# Shaping a nanobody against a WGR domain protein

The target is a WGR domain-containing protein from Marispirochaeta, possibly a single domain of it: MIITFFKEDAKGSFWYYSVHDRQGNLFTEYALTVVWGREPNAGREKVYLYESAREMDRALRSILRKKVSQGYKVLYRFARNKRYIALLQEFDFHAV

The starting binder is a 124-residue nanobody: QVQLVESGGGSVQAGGSLRLSCAASGSISSVFRLAWFRQAPGKGREGVAVISSSGRYADAVKGRFTISQDNAKNTLYLQMNSLKPEDTAMYYCAALSRSYETRRYREEDAVAYWGQGTQVTVSS

Here is the predicted structure of the unmutated complex.
């Protein structure tokens, strides 16, 4: 799963914020990576580690809800996993 | 306020076994996931094993090392079998953060607290 948000600031500059689970790690199969900065999929990175799919999905919902409330628009998204597809359908992207 | 104390290190011949222990303060073992790291001479610290429902291991130690935890004693274990000279390192108990910033995607960036380490030396 990956979803990339963007927002234009008052100076006409763009800010990008991506969330994905594509980064492998030793510690858990349940991890989210966020990447944010001035370019898509580039900039600062933070990794969040979870103990279960339920904890990870709760955290993902919280991130998505916050980005929508902050006025971010979706640049692109990709999910094949049915759980992620259903989770993303809970949100009305592009309408806010 | 956070304490991790390793023990059980020593010298052993190749093919031998050692069992490492890490005593954690009660607050650490209930809040943080615990892991073993190691550092060979002249190298960076690398992840070895992480406590989880099925255990997670670095490829170099799969099938030879077993991580376990005794919650009643707040103790983490690493059973090391079929030891090789390449396993010679300082072994560290580590408490993992739930989140961390990274610049180079180093596994050690996930660590909130380190133990002092216990030396393991494997001779041929």
């Amino acid at each position: 799963m990956i979803i990339t948000f963007f927002k234009e600031d008052a100076k006409g500059s763009f800010w990008y914020y991506s969330v994905h689970d594509r980064q492998g790690n030793l510690f858990t199969e349940y991890a989210l990576t966020v990447v944010w900065g001035r370019e898509p999929n580039a900039g600062r990175e933070k990794v969040y580690l979870y103990e279960s799919a339920r904890e990870m999905d709760r955290a993902l919902r919280s991130i998505l809800r916050k980005k929508v409330s902050q006025g971010y628009k979706v640049l692109y998204r990709f999910a094949r996993n049915k759980r992620y597809i259903a989770l993303l359908q809970e949100f009305d992207f592009h309408a806010v | 306020q956070v304490q991790l104390v390793e023990s059980g290190g020593g010298s052993v011949q190749a093919g031998g076994s050692l069992r490492l222990s890490c005593a954690a303060s009660g607050s650490i073992s209930s809040v943080f996931r615990l892991a073993w790291f190691r550092q060979a001479p002249g190298k960076g610290r690398e992840g070895v094993a992480v406590i989880s429902s099925s255990g997670r291991y670095a490829d170099a130690v799969k099938g030879r090392f077993t991580i376990s935890q005794d919650n009643a004693k707040n103790t983490l274990y690493l059973q090391m079998n079929s030891l090789k000279p390449e396993d010679t390192a300082m072994y560290y108990c580590a408490a993992l953060s739930r989140s961390y910033e990274t610049r180079r995607y180093r596994e050690e960036d996930a660590v909130a607290y380190w133990g002092q380490g216990t030396q393991v030396t494997v001779s041929s």

The site spans target strand residues H20, Y30, W36 and R44 to Y50, along with loop residues Q23 to E29 and E51. At the start, the binder's CDR3 runs along the E45 to L49 strand, while several binder side chains gather around target L26 and F27.

All structures and outcomes here are computational predictions, not experimental measurements of binding. Numbering is sequential along each chain, not an antibody scheme. Mutations are always in the binder, and each mutant is compared with the working design, the best so far.

## Mutant 1

Problem: What do R103L and Y105F, both in CDR3, do to the starting design?

Solution: The modelled interface deteriorates. Binder Y105 rests against target Q23, while binder R103 has no steady contact. The mutations remove a hydroxyl and a charge, perhaps leaving the loop too greasy for polar surroundings, but the mutant has no reliable placement to confirm this. The working design stands.

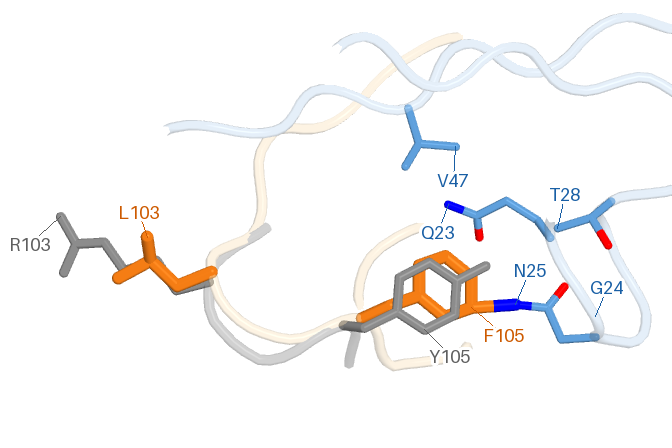
Y105F and R103L near target Q23, N25 and V47, with old side chains gray, new ones orange and target residues blue. In every panel, a dashed line is a polar contact in that particular model; only those that persist from model to model count as bonds in the text.

## Mutant 2

Problem: What follows from R56Q in CDR2 with L96F in CDR3?

Solution: The pair is predicted to diminish binding and is dropped. Binder R56 hydrogen-bonds to the backbone of target N25 and L26, and binder L96 touches target F27. Glutamine may cover less of that loop, or phenylalanine may crowd F27; the new arrangement is too uncertain to tell.

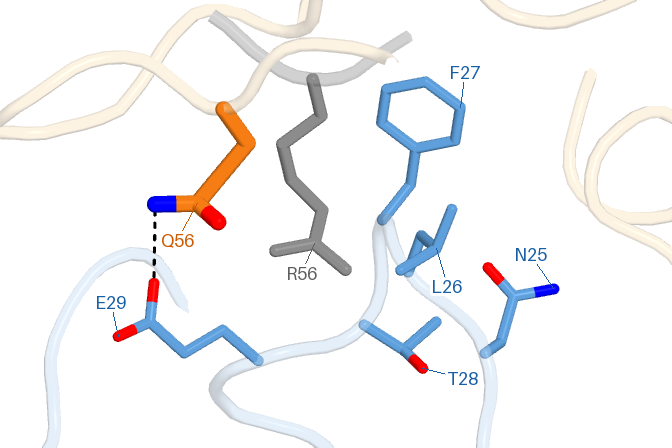
R56Q beside target N25 to E29.

## Mutant 3

Problem: How does the binder fare with V50I in CDR2 and S99Q in CDR3?

Solution: Both are set aside, being predicted to be harmful together. Binder V50 meets target L26 and F27, and binder S99 lies against target Y48. Isoleucine's shape or glutamine's extra length might disturb a close fit, though the model settles on no clear complex.

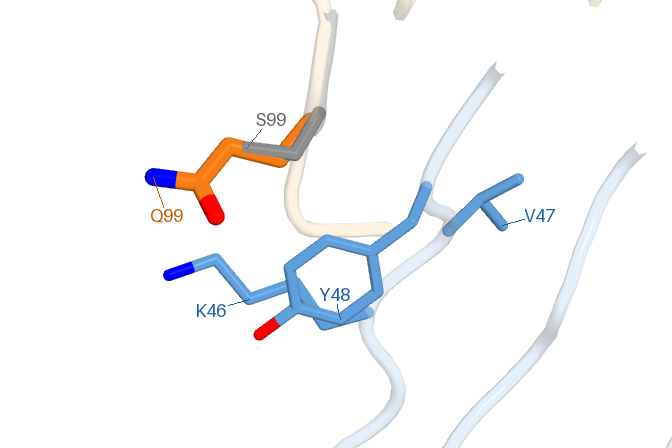
S99Q beside target K46, V47 and Y48.

## Mutant 4

Problem: What happens with two tyrosines, R56Y in CDR2 and T102Y in CDR3?

Solution: The modelled interface deteriorates sharply, so neither is kept. Tyrosine may fit poorly where binder R56 lies against target L26 and bonds to the loop's backbone. Binder T102 pairs with target E45 through its backbone, and a much larger side chain could unsettle that. With no dependable docking, both explanations remain guesses.

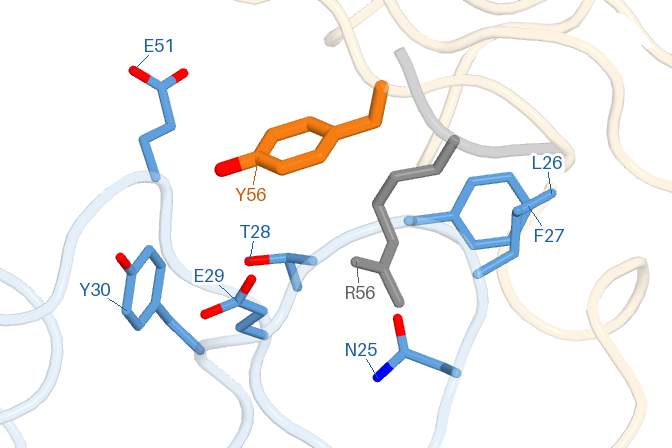
R56Y near target N25 to Y30 and E51.

## Mutant 5

Problem: What is the effect of the neighboring CDR3 mutations S99T and Y100N?

Solution: They are predicted to diminish binding and are discarded. Binder Y100 pairs its backbone with target V47 and covers V47 and L49. Small, polar asparagine would probably leave those hydrophobic residues exposed. The mutant's position is uncertain, however, and threonine beside target Y48 may also contribute.

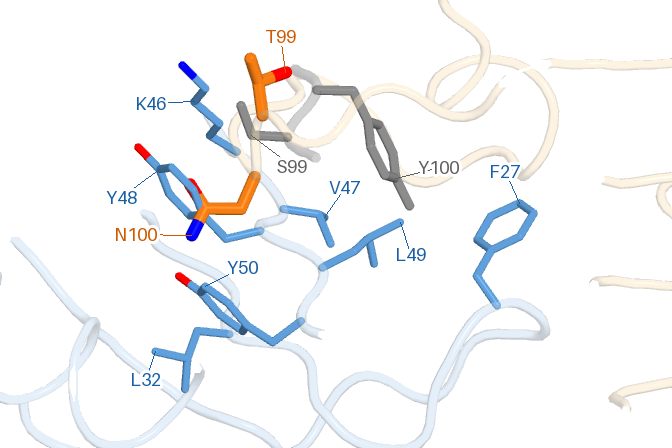
Y100N and S99T, overlaid on the earlier design's pose, near target K46 to Y50.

## Mutant 6

Problem: How do R56K in CDR2 and Y100H and A110W in CDR3 work together?

Solution: The trio is predicted to be harmful and goes no further. Lysine keeps the charge of binder R56 without its broad, flat head. Histidine offers target V47 and L49 less hydrophobic cover than tyrosine, and tryptophan adds bulk where binder A110 has no steady contact. No trustworthy complex emerges to distinguish these possibilities.

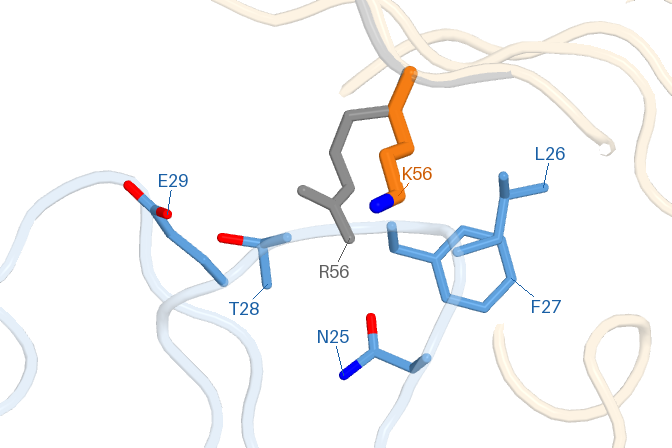
R56K, overlaid on the earlier design's pose, beside target N25 to E29.

## Mutant 7

Problem: What comes of I28L in CDR1 with R56W in CDR2?

Solution: The modelled interface improves greatly, and this becomes the working design. Binder W56 keeps contact with target L26 but gives up the arginine's hydrogen bonds to the target backbone, so those bonds appear dispensable. Binder residue 28 has no steady contact before or after. Nearby, however, binder F32 now meets target T28, L49 and Y50. A repositioned CDR1 may explain the gain, though neither mutation can be credited alone.

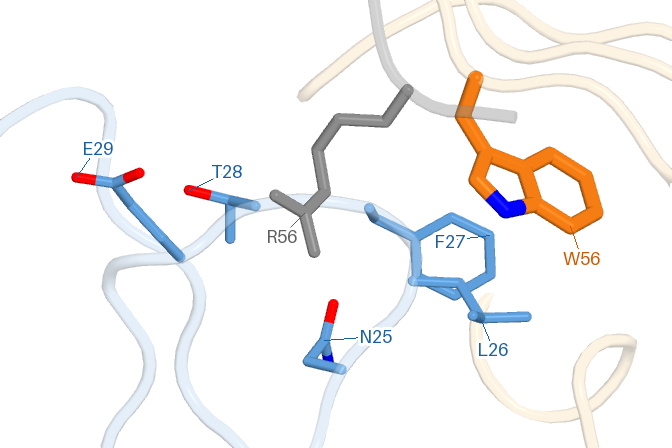
R56W beside target N25 to E29.

## Mutant 8

Problem: Where do the CDR3 mutations T102R and A110L lead?

Solution: They are predicted to diminish binding greatly and are dropped. Binder R102 retains the backbone bond to target E45 and adds a salt bridge to it. Binder L110 touches target F27, as alanine does in the working design, and binder W56 gains a hydrogen bond to target L26. Yet binder Y105 loses target Q23 and V47, suggesting that the longer side chains displace part of CDR3.

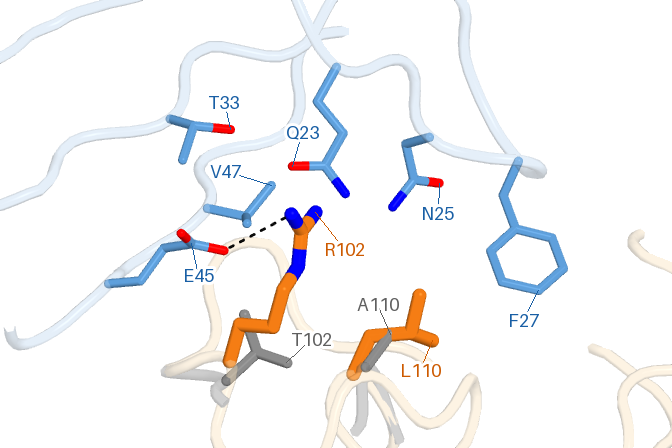
T102R and A110L near target Q23, F27, E45 and V47.

## Mutant 9

Problem: What do S97R, S99G and Y100F do within CDR3?

Solution: The modelled interface deteriorates severely, leaving the working design in place. Binder S97 only grazes target L49, and binder S99 rests against target Y48. Phenylalanine lacks the hydroxyl with which binder Y100 can now hydrogen-bond to target N25. Glycine may also loosen the paired strand, but the mutant cannot be placed with confidence.

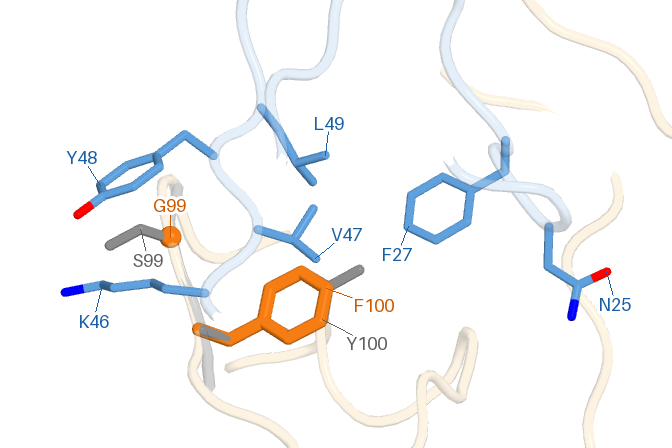
Y100F and S99G near target N25 and K46 to L49.

## Mutant 10

Problem: How does CDR3 respond to R98K, S99D and E101D?

Solution: This set is predicted to be very harmful and is not retained. Binder R98 pairs with target L49 through its backbone, which lysine could also do. Aspartate at 99 puts a charge against target Y48, while the shorter acid at 101 may miss the salt bridge to target R44. These are inferences, since the docking is unresolved.

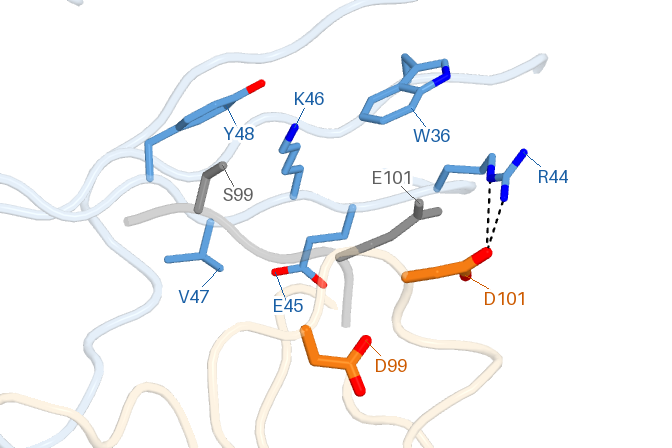
E101D and S99D near target W36 and R44 to Y48.

## Mutant 11

Problem: What results from F32H in CDR1 and E101Y in CDR3?

Solution: Predicted binding is greatly diminished, and both are discarded. Binder H32 stays against target L49 to E51 and hydrogen-bonds to E51, but loses T28. Binder Y101 trades the salt bridge with target R44 for contact with W36 and K46. Binder R33 also loses its bond to the target F27 backbone, and binder Y105 leaves target V47. The new contacts apparently cannot offset these losses.

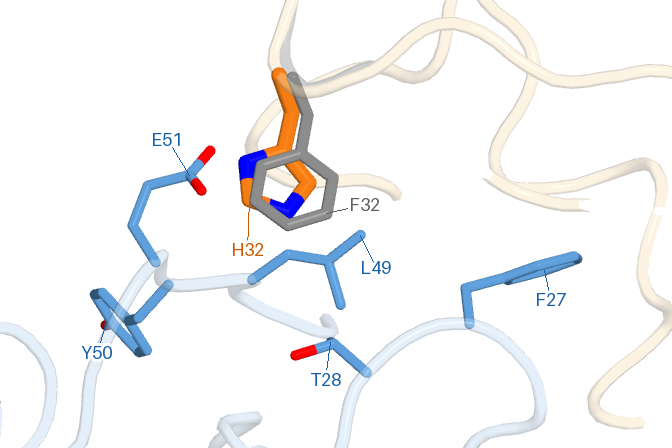
F32H near target T28 and L49 to E51.

## Mutant 12

Problem: What about F32Y in CDR1 with T102K in CDR3?

Solution: The modelled interface deteriorates, so the working design is unchanged. Binder Y32 adds hydrogen bonds to target T28 and the Y50 backbone. Binder K102 gains a salt bridge to target E45, a hydrogen bond to Q23 and contact with V47. As in mutant 8, binder Y105 loses target Q23 and V47, so a long side chain at 102 may compete for its space.

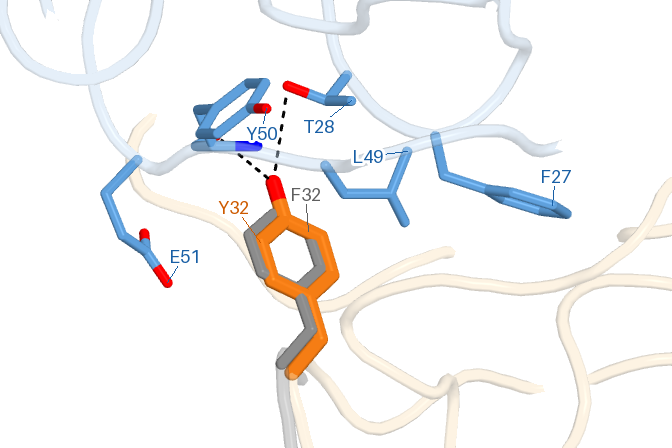
F32Y near target T28 and L49 to E51.

## Mutant 13

Problem: What do S54G and W56R in CDR2 do alongside R104G in CDR3?

Solution: Together they are predicted to boost binding, and all three enter the working design. The restored binder R56 hydrogen-bonds to the target L26 backbone and lies against E29. Binder S52 and S53 gain hydrogen bonds to target E29, and binder E107 meets target N25. This appears to outweigh lost contacts from binder F32, R33 and Y100 to target T28, F27 and N25, respectively. Binder positions 54 and 104 have no steady contact before or after, so glycine may let the loops resettle.

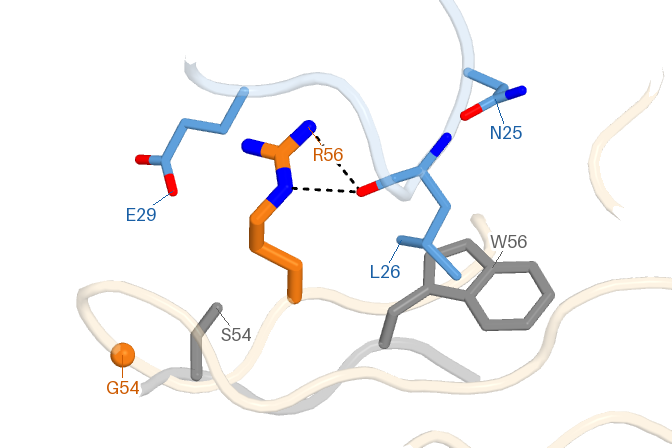
W56R and S54G near target N25, L26 and E29.

## Mutant 14

Problem: How do A35R in CDR1 and S52Y in CDR2 affect the complex?

Solution: They are predicted to be strongly harmful and are left behind. Binder Y52 spreads across target F27 to E29 and hydrogen-bonds to E29, while binder R35 touches F27 as alanine does. Despite some gains elsewhere, binder F37 and V50 lose target F27, and binder S53 loses target E29. Bulk and charge probably disrupt the hydrophobic pocket around F27.

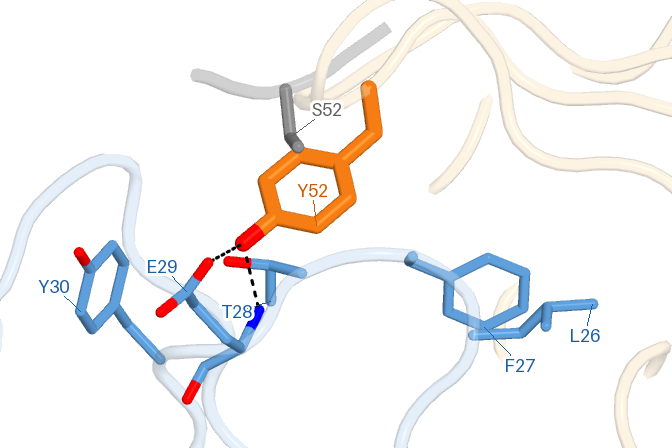
S52Y beside target L26 to Y30.

## Mutant 15

Problem: What follows from R106I and E107W in CDR3?

Solution: Neither is kept, because the modelled interface deteriorates markedly. Binder R106 has no steady contact, whereas binder E107 lies against target N25 and F27. Tryptophan may be too large there, and two hydrophobic replacements could reshape the loop. The model offers no firm arrangement to check.

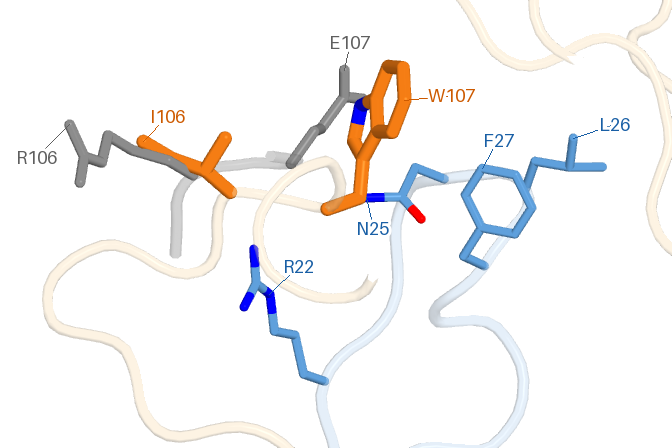
E107W and R106I near target R22, N25, L26 and F27.

## Mutant 16

Problem: What is the effect of V50A and S52K in CDR2 with T102N in CDR3?

Solution: The combination is predicted to diminish binding and is dropped. Binder A50 keeps target F27 but no longer reaches L26. Binder K52 bonds to the target E51 backbone instead of E29, which also loses binder S53 and R56. Binder N102 adds a hydrogen bond to target E45, but this and other gains seem insufficient to replace the contacts around E29.

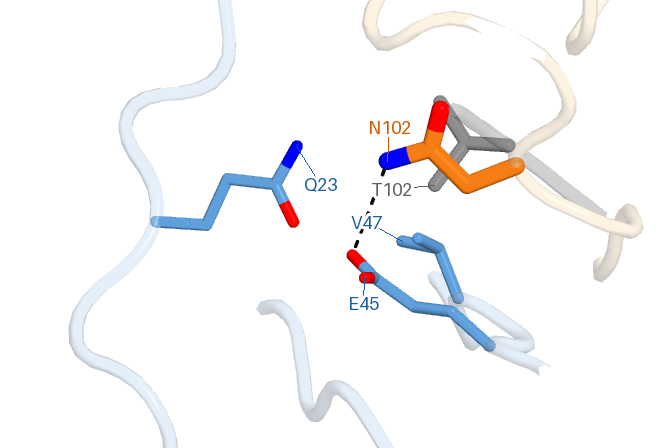
T102N near target Q23, E45 and V47.

## Mutant 17

Problem: How does the binder fare with F32L in CDR1 and T102K in CDR3?

Solution: The pair is predicted to be harmful and is set aside. Binder L32 touches the same target residues as phenylalanine, L49 to E51, and a few contacts appear elsewhere. Binder K102 again forms a salt bridge with target E45, but binder Y105 loses its hold on E45 and binder E101 leaves target K46. Lysine may simply be displacing existing interactions.

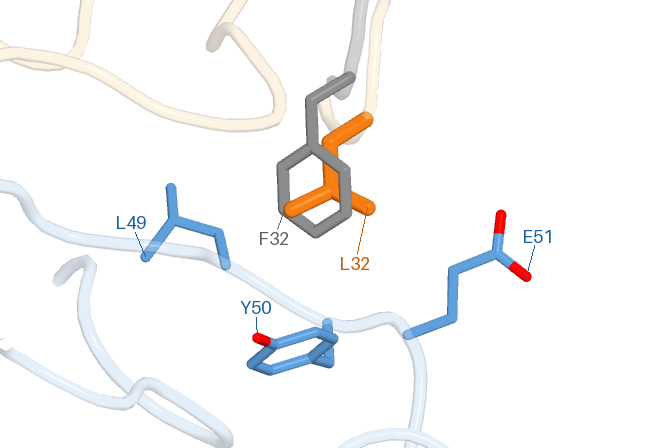
F32L beside target L49, Y50 and E51.

## Mutant 18

Problem: What comes of V50H in CDR2 and Y105Q in CDR3?

Solution: The pair is predicted to be helpful and joins the working design. Binder H50 keeps both target L26 and F27, where its flat ring may fit well. Binder Q105 gives up the tyrosine's contacts with target T33 and E45, and its backbone hydrogen-bonds to target N25. CDR3 may sit more snugly against that loop, though the contacts do not clearly explain the gain.

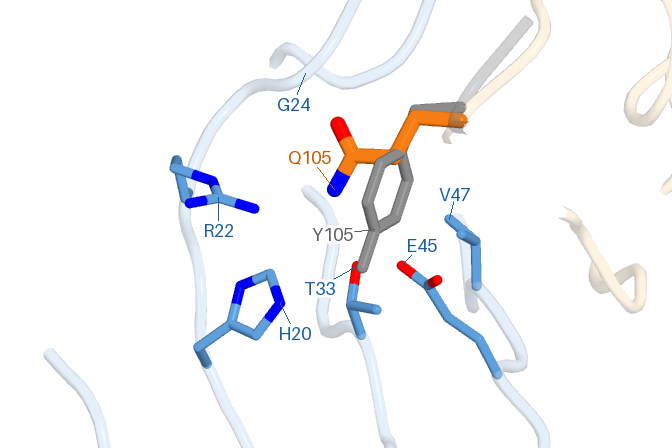
Y105Q near target R22, G24, T33 and E45.

## Mutant 19

Problem: What do R98Y and E107Y do in CDR3?

Solution: The modelled interface deteriorates greatly, and both are discarded. Binder Y98 preserves the backbone pairing with target L49. Binder Y107 keeps the glutamate's contacts with target N25, F27 and the L26 backbone, and lies more fully against L26. Binder H50 and A110 gain contacts with target F27, but binder S52 and Q105 lose their bonds to target E29 and N25. These exchanges only partly explain so large a decline.

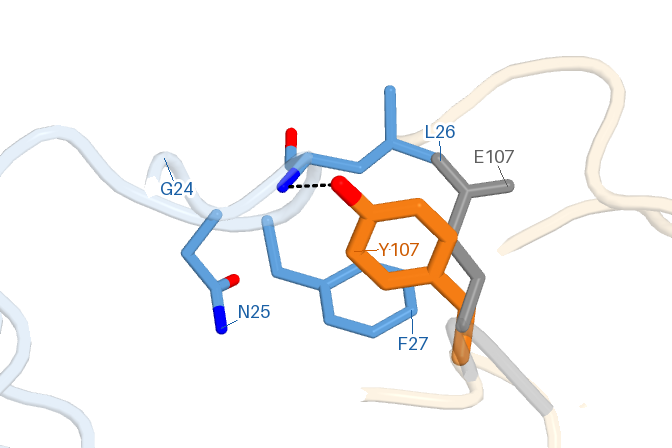
E107Y beside target G24 to F27.

## The final design

Mutant 18 is the best overall, carrying I28L, V50H, S54G, R104G and Y105Q. Its interface is modelled with confidence and is greatly improved over the start.

Final sequence: QVQLVESGGGSVQAGGSLRLSCAASGSLSSVFRLAWFRQAPGKGREGVAHISSGGRYADAVKGRFTISQDNAKNTLYLQMNSLKPEDTAMYYCAALSRSYETRGQREEDAVAYWGQGTQVTVSS

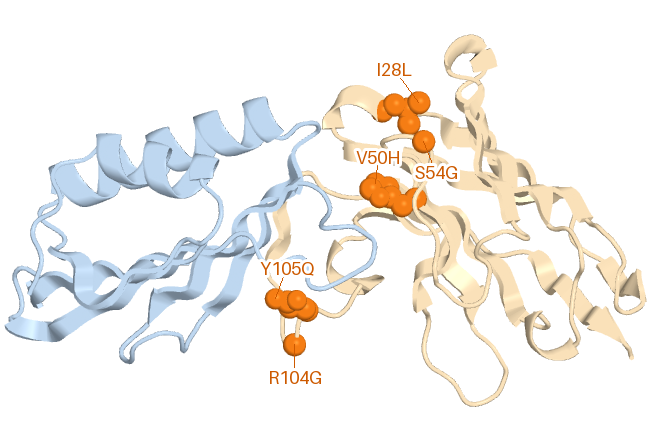
The final complex, with the target pale blue, the binder pale orange and side chains that differ from the start as orange spheres.

## What this target wants

The predictions favor a CDR3 that pairs with the target strand, joining the backbones of binder R98, Y100 and T102 to target L49, V47 and E45. Along it, they favor a small serine at 99 against target Y48, tyrosine at 100 over target V47 and L49, and glutamate at 101 reaching target R44. Binder F32 extends the hydrophobic cover to target L49 and Y50.

At the target loop, they favor enclosing F27 with binder A35, F37, H50, L96 and E107. Small hydrogen-bond donors at binder 52 and 53 suit target E29, and binder Q105 meets target N25 through its backbone. Binder R56 bonds to the target L26 backbone, although tryptophan also appears in an improved mutant. Binder L28, G54 and G104 make no steady contact and may help indirectly.

The predictions argue against bulk at binder 35, 52 and 107, long cationic side chains at 102, and giving up the acid at 101 or its reach. Since every mutant combines mutations, these preferences are inferences. Across the series, a new salt bridge or hydrogen bond often comes with a poorer modelled interface when neighboring contacts are lost.